Client: The target is PRTRC system protein C from Alteromonadales, or possibly one domain of it: MTTTVERVFKLGATSLPDPCPTGSLDDAVRVLSRDYPQFRQTRLYVEDGVLEHGKLVYTLKLPPAKTNG

My starting binder is this antibody Fv: VH: EVQLQQSGAELVKPGASVKLSCKASGYTFTSYDTHWVKQRPGQGLEWIGLIRTIVDKTYYNEKFKTRATLTVDKSSSTAYMQLSSLTSEDSAVYYCARDMWPFYDDDETVWGTGTTVTVSS VL: QIVLTQSPALMAASPGEKVTITCSVSSSISDYPLHWYQQKSETSPKPWIYGTSKLASGVPIRFSGSGSGTSYSLTISSLEAEDAATYYCQQDGSSSVTFGGGTKLEIK

Computed backbone of the complex, before any changes:
């Protein structure tokens, strides 16, 4: 079964539309990162997508600030 | 290896136009922004604009917006900049560059070889 | 419009000295990091430092970058003759790019 699922991005409470639906995940994130530099802090992977209400949702999870290991 | 090979030197008259080329190799051309930068002899770097190929959008420095036109040929992985109404102030080296803000470790900015444009007075 | 002001415009230093070059930004845009390029005579600029403090590939560890808000710097801990060059700071906006005026570093 093959379906085309809308890709959507989340940054905190903000939902962001996919800027290039025909591009790869990296293509879309590269474009988003020009307006939302937070996308450069953590790499999103294809397997990070979650289906919610018929949409494939990628949520940016920022790494915690750490000063030691 | 990532490379941007630019066209050869141009000698043009005032009032004319010039179209410079920038051939990309070693990467997926459509996935990266291509920028154009001017440098007059002995002077600093001045940004002209960018083309964001993946979404087919162009952005210009206001100083160049009416005279510069950025285009691409995706099939040949080549970016172009046309600059019209040339004056002696346009005599400079023009660079193309891939992305000016690296996204991933392998996305470092790559500068082209530069094209010298001389506008005769 | 963001303006980047580099200081000094021109300097000379001896091998082994510590060198610091500064870049002041007309207004704070903390979401957009600052980058540095090295350019030698008759060559294209090379990425040198990006993301304020991350060294580009092949850059010697004697180079470092720091800063935040409106004040950024590039530091060479012990100057070498090969470091003679012009250094430019650069900052992105979402659809625009701005360069500093450059700092020409000469070896005494």
């Amino acid at each position: 079964m093959t379906t085309t699922v809308e890709r959507v991005f989340k940054l905190g409470a903000t939902s962001l539309p996919d800027p290039c639906p025909t591009g790869s995940l990296d293509d879309a994130v590269r474009v988003l990162s020009r307006d939302y530099p937070q996308f450069r802090q953590t790499r999103l992977y294809v397997e990070d997508g979650v289906l919610e209400h018929g949409k494939l949702v990628y949520t940016l999870k920022l790494p915690p600030a750490k000063t030691n290991g | 290896e990532v490379q941007l090979q630019q066209s050869g030197a141009e000698l043009v008259k005032p009032g004319a136009s010039v179209k410079l080329s920038c051939k990309a190799s070693g990467y997926t051309f459509t996935s990266y922004d291509t920028h154009w930068v001017k440098q007059r002899p002995g002077q600093g770097l001045e940004w002209i604009g960018l083309i964001r190929t993946i979404v087919d959008k162009t952005y210009y420095n206001e100083k160049f917006k009416t005279r510069a036109t950025l285009t691409v040929d995706k099939s040949s992985s080549t970016a172009y900049m046309q600059l019209s109404s040339l004056t002696s102030e346009d005599s400079a080296v023009y660079y193309c560059a891939r992305d000016m803000w690296p996204f991933y470790d392998d996305d470092e900015t790559v500068w082209g070889t530069g094209t010298t444009v001389t506008v005769s007075s | 419009q963001i303006v980047l002001t580099q200081s000094p415009a021109l300097m000379a230093a001896s091998p082994g000295e510590k060198v610091t070059i500064t870049c002041s930004v007309s207004s704070s845009i903390s979401d957009y990091p600052l980058h540095w390029y090295q350019q030698k005579s008759e060559t294209s600029p090379k990425p040198w430092i990006y993301g304020t403090s991350k060294l580009a590939s092949g850059v010697p560890i004697r180079f470092s970058g720091s800063g935040s808000g409106t004040s950024y710097s590039l530091t060479i801990s012990s100057l070498e003759a090969e470091d003679a060059a012009t250094y430019y700071c650069q900052q992105d906006g979402s659809s625009s790019v701005t360069f500093g005026g450059g700092t020409k570093l000469e070896i005494k």

What does the site look like?

Consultant: It is a mostly helical stretch of the target, from Asp26 to Arg43, with Cys20 on a nearby loop. Arg30, Arg34, Arg40 and Arg43 supply positive charge, Asp26, Asp27 and Asp35 negative charge, and Val29, Val31 and Pro37 nonpolar surface. I mark the antibody's heavy and light chains H: and L:, leave target residues unprefixed, and number each chain sequentially. Every structure and binding verdict here is computed rather than measured.

Client: H:Thr53, in CDR-H2, has no stable contact with the target. Is H:T53P a gain-of-affinity substitution?

Consultant: No, predicted affinity is about the same, so the starting design stays as the baseline. Proline makes no lasting contact either. It restricts the backbone, which this loop apparently tolerates without benefiting.

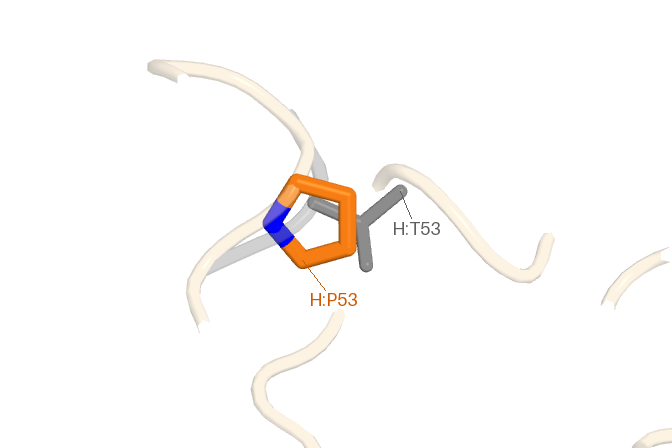
H:T53P, with the old side chain gray and the new one orange; target residues are blue in close-ups, but none is near enough to draw here. The close-ups each come from a single predicted structure, whose polar contacts are dashed; the text goes by what most predictions agree on, which may be fewer bonds.

Client: H:Ile54 rests against Cys20 and Asp27. H:Tyr104, in CDR-H3, hydrogen-bonds to Asp26 and lies against it and Arg43. Would H:I54K with H:Y104E bind any differently from the baseline?

Consultant: Yes, more weakly, by prediction, and the pair is dropped. The mutant has no reliable pose from which to read contacts. Both mutations put a charge where a side chain provides packing, and glutamate may repel Asp26, but their effects can't be separated.

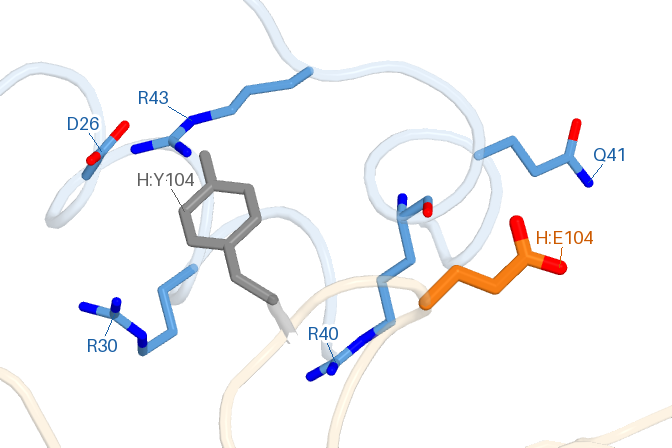
H:Y104E overlaid on the baseline pose, with target Asp26, Arg30, Arg40 and Arg43.

Client: Can H:Y104D alone, replacing that same tyrosine beside Asp26 and Arg43, be regarded as beneficial?

Consultant: No, it is predicted to be detrimental, so the tyrosine stays. The new contacts are uncertain. An acid might look attractive near Arg43, but aspartate lacks the ring's reach and surface, and it probably sets one negative charge against another at Asp26.

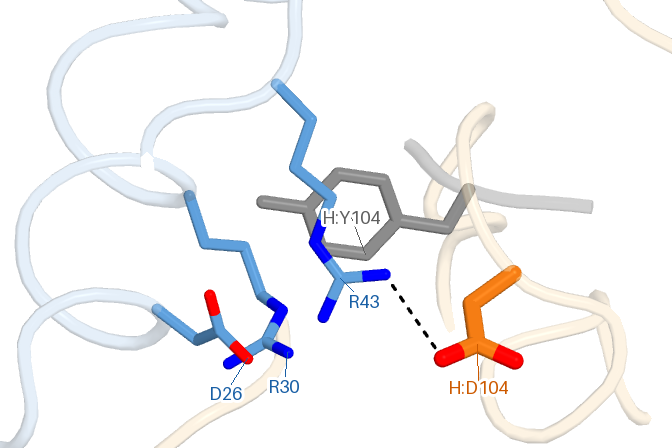
H:Y104D with target Asp26, Arg30 and Arg43.

Client: L:Ser30, in CDR-L1, makes no persistent target contact. Rate L:S30G as positive, negative, or null for affinity.

Consultant: Positive, most likely, according to the prediction, and this mutant becomes the baseline. Glycine has no steady contact either, so direct contacts don't explain the gain. It allows backbone angles that other residues disfavor, which might help the loop position its neighbors.

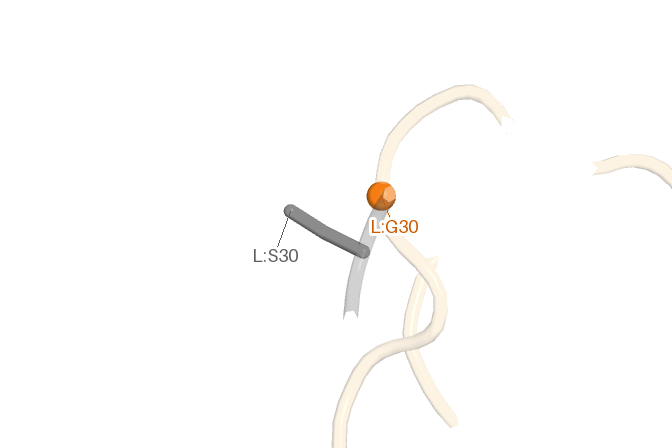
L:S30G, with no target residue close enough to draw.

Client: H:Ser31, in CDR-H1, hydrogen-bonds to Asp27, and H:Leu50, in CDR-H2, grazes Arg34. Is binding diminished with H:S31D and H:L50F?

Consultant: Yes, predicted binding is greatly diminished, and neither is kept. No dependable pose emerges. Aspartate could turn a hydrogen bond with Asp27 into repulsion, while phenylalanine could crowd the space near Arg34. Either or both may be responsible.

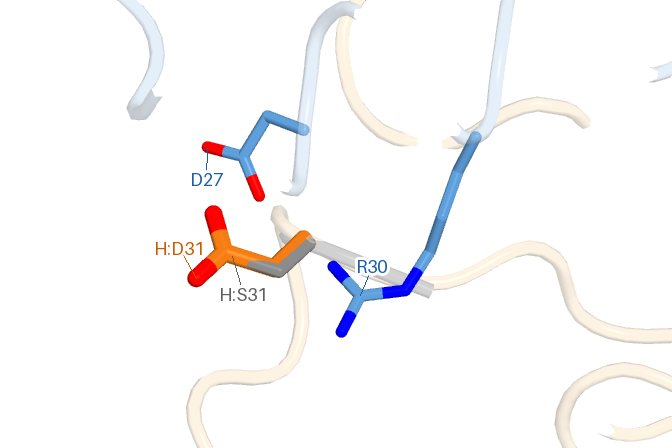
H:S31D overlaid on the baseline pose, with target Asp27 and Arg30.

Client: Take H:S31V, H:F103Y, L:Y32R and L:D92L together. H:Ser31 bonds to Asp27, and H:Phe103, in CDR-H3, sits against Val29, Arg30, Ser33 and Arg40. L:Tyr32 hydrogen-bonds to the Arg34 backbone and covers Pro37, while L:Asp92, in CDR-L3, forms a salt bridge with Arg40. Is this a gain-of-affinity combination?

Consultant: No, it sharply reduces predicted affinity, and the baseline stands. The mutant can't be placed with confidence. Valine has no hydroxyl for Asp27, and the light chain loses an acid and gains an arginine opposite an arginine-rich surface. Those are plausible costs, though no single mutation is isolated.

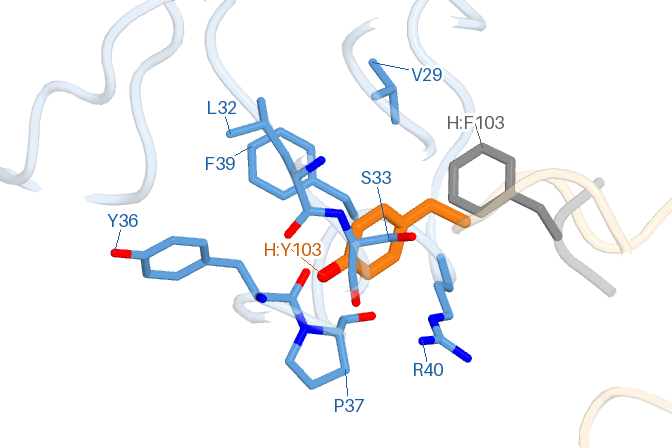
H:F103Y overlaid on the baseline pose, with target residues including Val29, Ser33 and Arg40.

Client: What about H:S31K with L:P33E? The serine has its bond to Asp27, and L:Pro33, in CDR-L1, only brushes Arg40. Would they change binding?

Consultant: Yes, the mutant is expected to bind more weakly, so it is set aside. Its geometry is unresolved. On paper each new charge complements a nearby target residue, but salt bridges also need suitable distance and direction. Lysine may be too long here, or losing proline may reshape the light-chain loop.

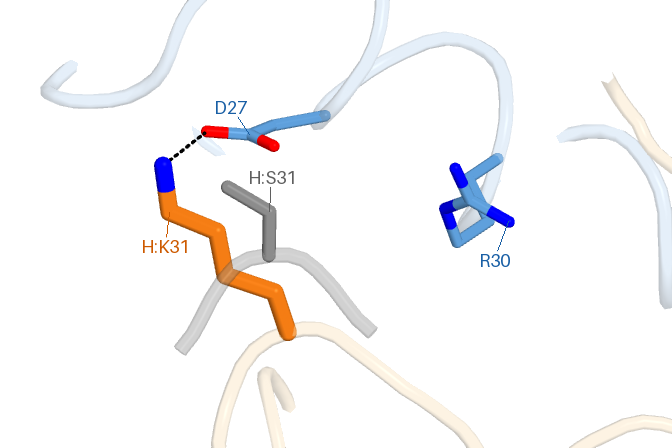
H:S31K with target Asp27 and Arg30.

Client: H:Arg52, in CDR-H2, touches Val31 and Arg34, close to the latter's like charge. H:Tyr104 contacts Asp26 and Arg43, H:Asp106 pairs with Arg43, and L:Tyr32 meets Pro37 and the Arg34 backbone. Can H:R52D, H:Y104S, H:D106E and L:Y32F together be considered beneficial?

Consultant: No, the set is computed to be detrimental and is not carried forward. Without a trustworthy pose, I can only infer why. Reversing the charge near Arg34 looks reasonable, but any benefit may be outweighed by losing the ring of H:Tyr104 and the hydroxyl of L:Tyr32.

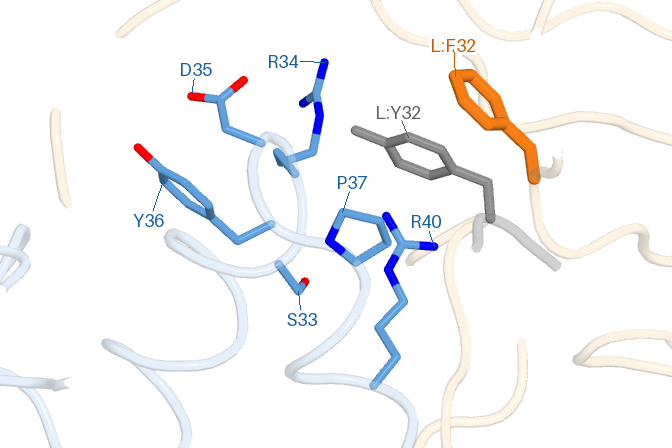
L:Y32F overlaid on the baseline pose, with target residues including Arg34, Pro37 and Arg40.

Client: H:Asp107, in CDR-H3, forms a salt bridge with Arg30, and L:Ser95, in CDR-L3, just reaches Arg34. How do you rate H:D107Y with L:S95P for affinity?

Consultant: Strongly negative, most likely, going by the prediction, so the baseline holds. Where the new side chains sit is unclear. Tyrosine can't supply the charge that pairs with Arg30, and proline may distort CDR-L3.

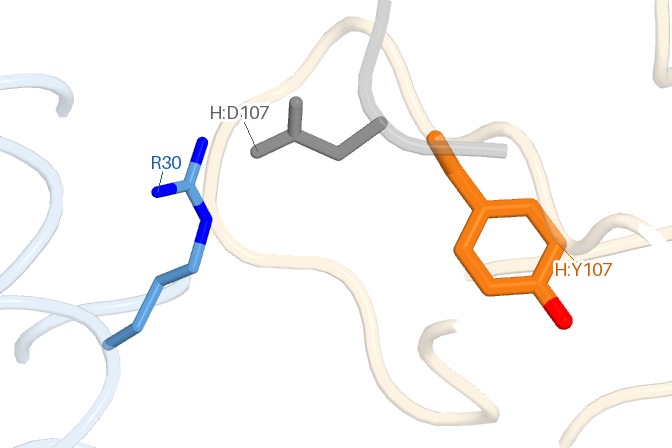
H:D107Y overlaid on the baseline pose, with target Arg30.

Client: H:Thr34, in CDR-H1, has no regular contact with the target. Is binding diminished in the H:T34M mutant?

Consultant: Yes, modelled binding is much diminished, and the baseline is unchanged. There is no convincing pose, and the contacts offer no explanation. In this sequence, the longer methionine might disturb the packing that supports the binding loops.

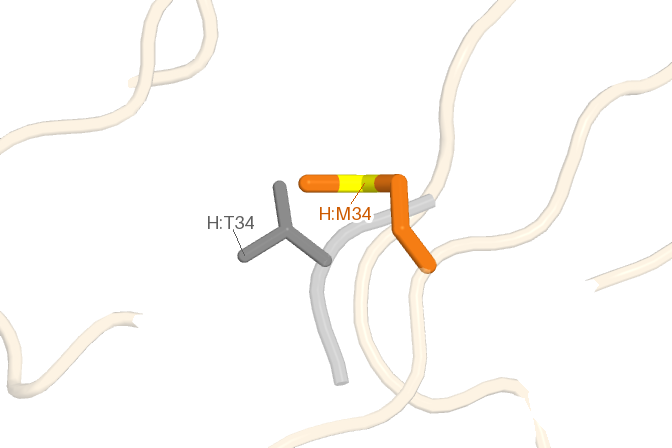
H:T34M, with no target residue near enough to show.

Client: H:Tyr32 leans on Arg30, H:Trp101 on Arg40, and H:Tyr104 on Asp26 and Arg43, with its hydrogen bond to Asp26. L:Pro33 skims Arg40. Do H:Y32D, H:W101Y, H:Y104L and L:P33Y together gain affinity?

Consultant: No, predicted affinity falls steeply, and all four are discarded. The bound arrangement is uncertain. Three heavy-chain aromatics are removed or shrunk at once, and since flat rings pack well against arginine, lost surface is a reasonable guess. The bulkier L:Tyr33 could also contribute.

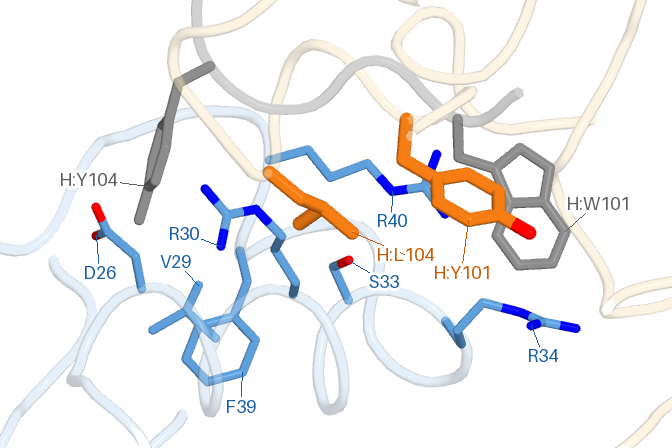
H:Y104L and H:W101Y overlaid on the baseline pose, with target residues including Asp26, Arg30 and Arg40.

Client: H:Arg52 lies against Val31 and the similarly charged Arg34, and H:Ile54 against Cys20 and Asp27. Would H:R52Y with H:I54V bind any differently?

Consultant: Yes, more strongly, by prediction, making this the new baseline. H:Tyr52 packs against Arg30 and Val31 and hydrogen-bonds to Arg34, while H:Val54 keeps the isoleucine's partners. Elsewhere H:Val55 gains contact with Cys20, H:Tyr59 with Arg34 and H:Trp101 with Ser33, though H:Ser31 loses its bond to Asp27. Relief of the repulsion between arginines is a likely reason, but the valine's share is unknown.

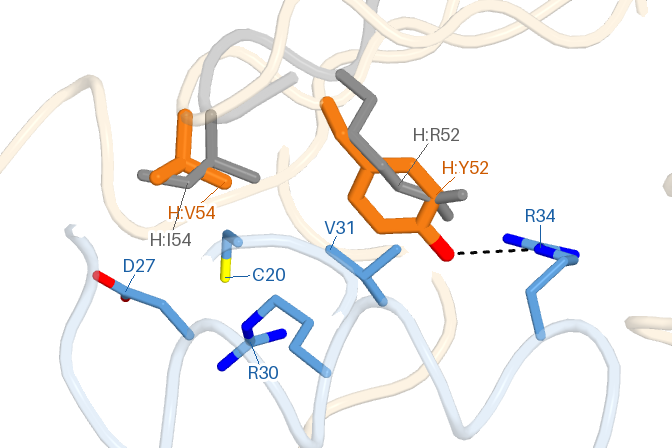
H:R52Y and H:I54V with target Cys20, Asp27, Arg30, Val31 and Arg34.

Client: H:Phe103 now contacts Asp26, Val29, Arg30 and Arg40. L:Asp31, in CDR-L1, touches Pro37 and hydrogen-bonds to Gln41. Is H:F103Y with L:D31T beneficial for engaging the target?

Consultant: No, it is predicted to be detrimental, so neither stays. H:Tyr103 retains only Val29, and L:Thr31 hardly reaches Gln41. H:Leu50 and H:Tyr52 gain packing against Arg34, and H:Tyr59 bonds to Asp35. However, H:Asp33 loses its salt bridge to Arg34, and H:Trp101 loses both Pro37 and its backbone hydrogen bond to Arg40. The added hydroxyl or the lost light-chain bond may unseat CDR-H3.

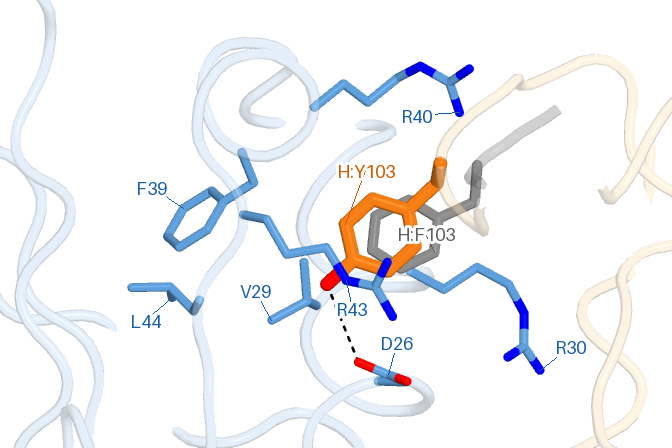
H:F103Y with target residues including Asp26, Val29, Arg30 and Arg40.

Client: L:Gly93, in CDR-L3, hydrogen-bonds to Arg34 through its backbone. Rate L:G93Y as positive, negative, or null.

Consultant: Negative, most likely, for computed affinity, and glycine is retained. The tyrosine packs against Pro37, and H:Tyr52 gains packing against Arg34. But the backbone bond goes, as do the H:Asp33 bridge to Arg34, the H:Trp101 contact with Pro37 and the H:Tyr104 bond to Asp26. Making room for the ring seems to cost interactions across the interface.

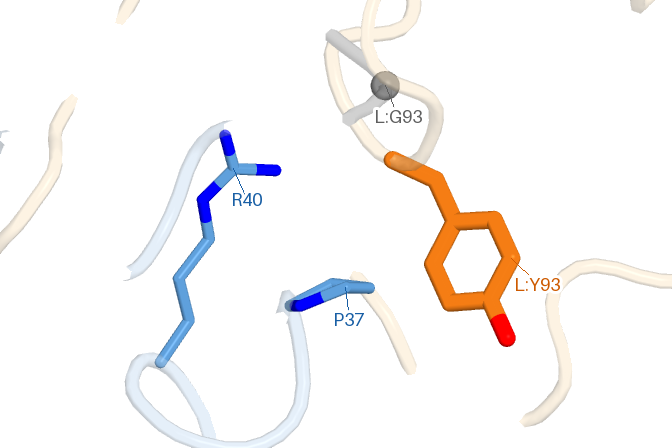
L:G93Y with target Pro37 and Arg40, the baseline binder overlaid on the mutant's pose.

Client: Consider H:T34M, H:Y52A, H:V54I and H:T109G. H:Tyr52 touches Arg30 and Val31 and bonds to Arg34, and H:Val54 meets Cys20 and Asp27. Neither H:Thr34 nor H:Thr109, in CDR-H3, has a stable target contact. Is binding diminished?

Consultant: No, predicted binding is greatly enhanced, and this becomes the baseline. H:Ile54 contacts Cys20 and Asp27, while the other three new residues make no lasting target contact. The pose shifts: H:Thr30 gains a backbone hydrogen bond to Arg30, H:Leu50 packs against Arg34, and H:Val55 against Val31. Arg30 loses its contact with H:Tyr32 and its salt bridge with H:Asp99, and H:Trp101 leaves Pro37.

Smaller residues at H:52 and H:109 may let the loops settle differently, perhaps also accommodating the methionine that fares so badly alone. No one mutation can take the credit, but a mutation that hurts in one background can evidently belong to a better design.

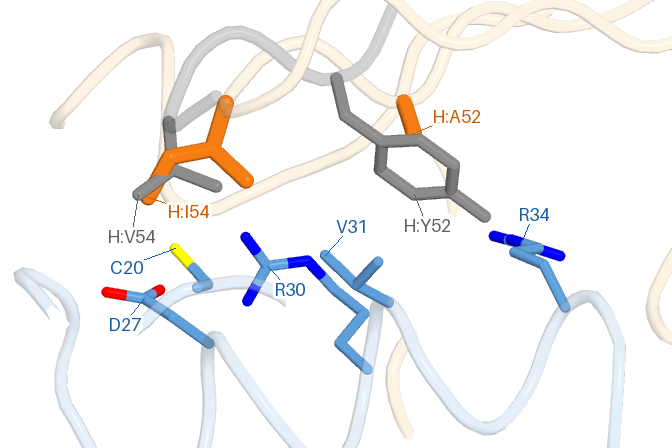
H:V54I and H:Y52A with target Cys20, Asp27, Arg30, Val31 and Arg34.

Client: Which design is best overall?

Consultant: That one, which carries H:T34M, H:R52A, H:T109G and L:S30G relative to the start, with H:Ile54 restored. It is predicted to bind far better than the starting design, with moderate confidence in the modelled interface. Its sequence is: VH: EVQLQQSGAELVKPGASVKLSCKASGYTFTSYDMHWVKQRPGQGLEWIGLIATIVDKTYYNEKFKTRATLTVDKSSSTAYMQLSSLTSEDSAVYYCARDMWPFYDDDEGVWGTGTTVTVSS VL: QIVLTQSPALMAASPGEKVTITCSVSSSIGDYPLHWYQQKSETSPKPWIYGTSKLASGVPIRFSGSGSGTSYSLTISSLEAEDAATYYCQQDGSSSVTFGGGTKLEIK

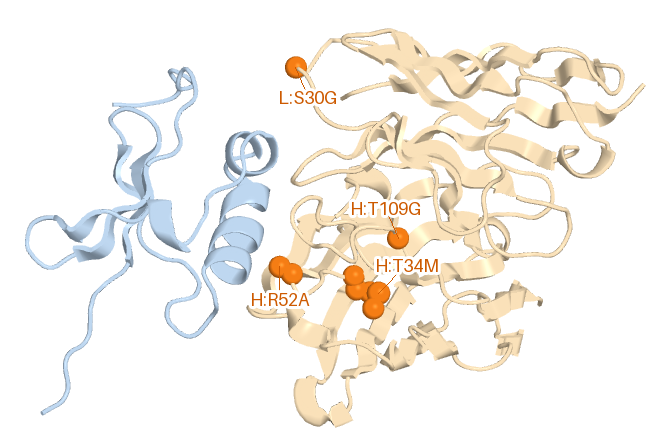
The final complex, with the target pale blue, the binder pale orange and side chains that differ from the start as orange spheres.

Client: So what does this target want from a binder?

Consultant: The predictions favor acids placed at its arginines. In the final model H:Asp33 pairs with Arg30 and Arg34, H:Asp99 with Arg34, and L:Asp92 with Arg40. The target's Asp35 is met by H:Lys57 and H:Tyr59.

They also favor aromatic packing: H:Trp101 across Val29, Arg30, Ser33 and Arg40, H:Phe103 against Arg40, Thr42 and Arg43, H:Tyr104 on Asp26, and L:Tyr32 on Pro37. Aliphatic side chains at H:54 and H:55 cover Cys20. Glycine is preferred at L:30 and at L:93, beside the L:Ser94 that hydrogen-bonds to Arg34, and both improved combinations have an uncharged residue at H:52.

They disfavor an acid at H:104, a bulky ring at L:93 and H:T34M on its own. With less certainty, since the evidence comes from combinations, they also argue against replacing H:Ser31, altering the interface aromatics, or removing acids that face the target's arginines.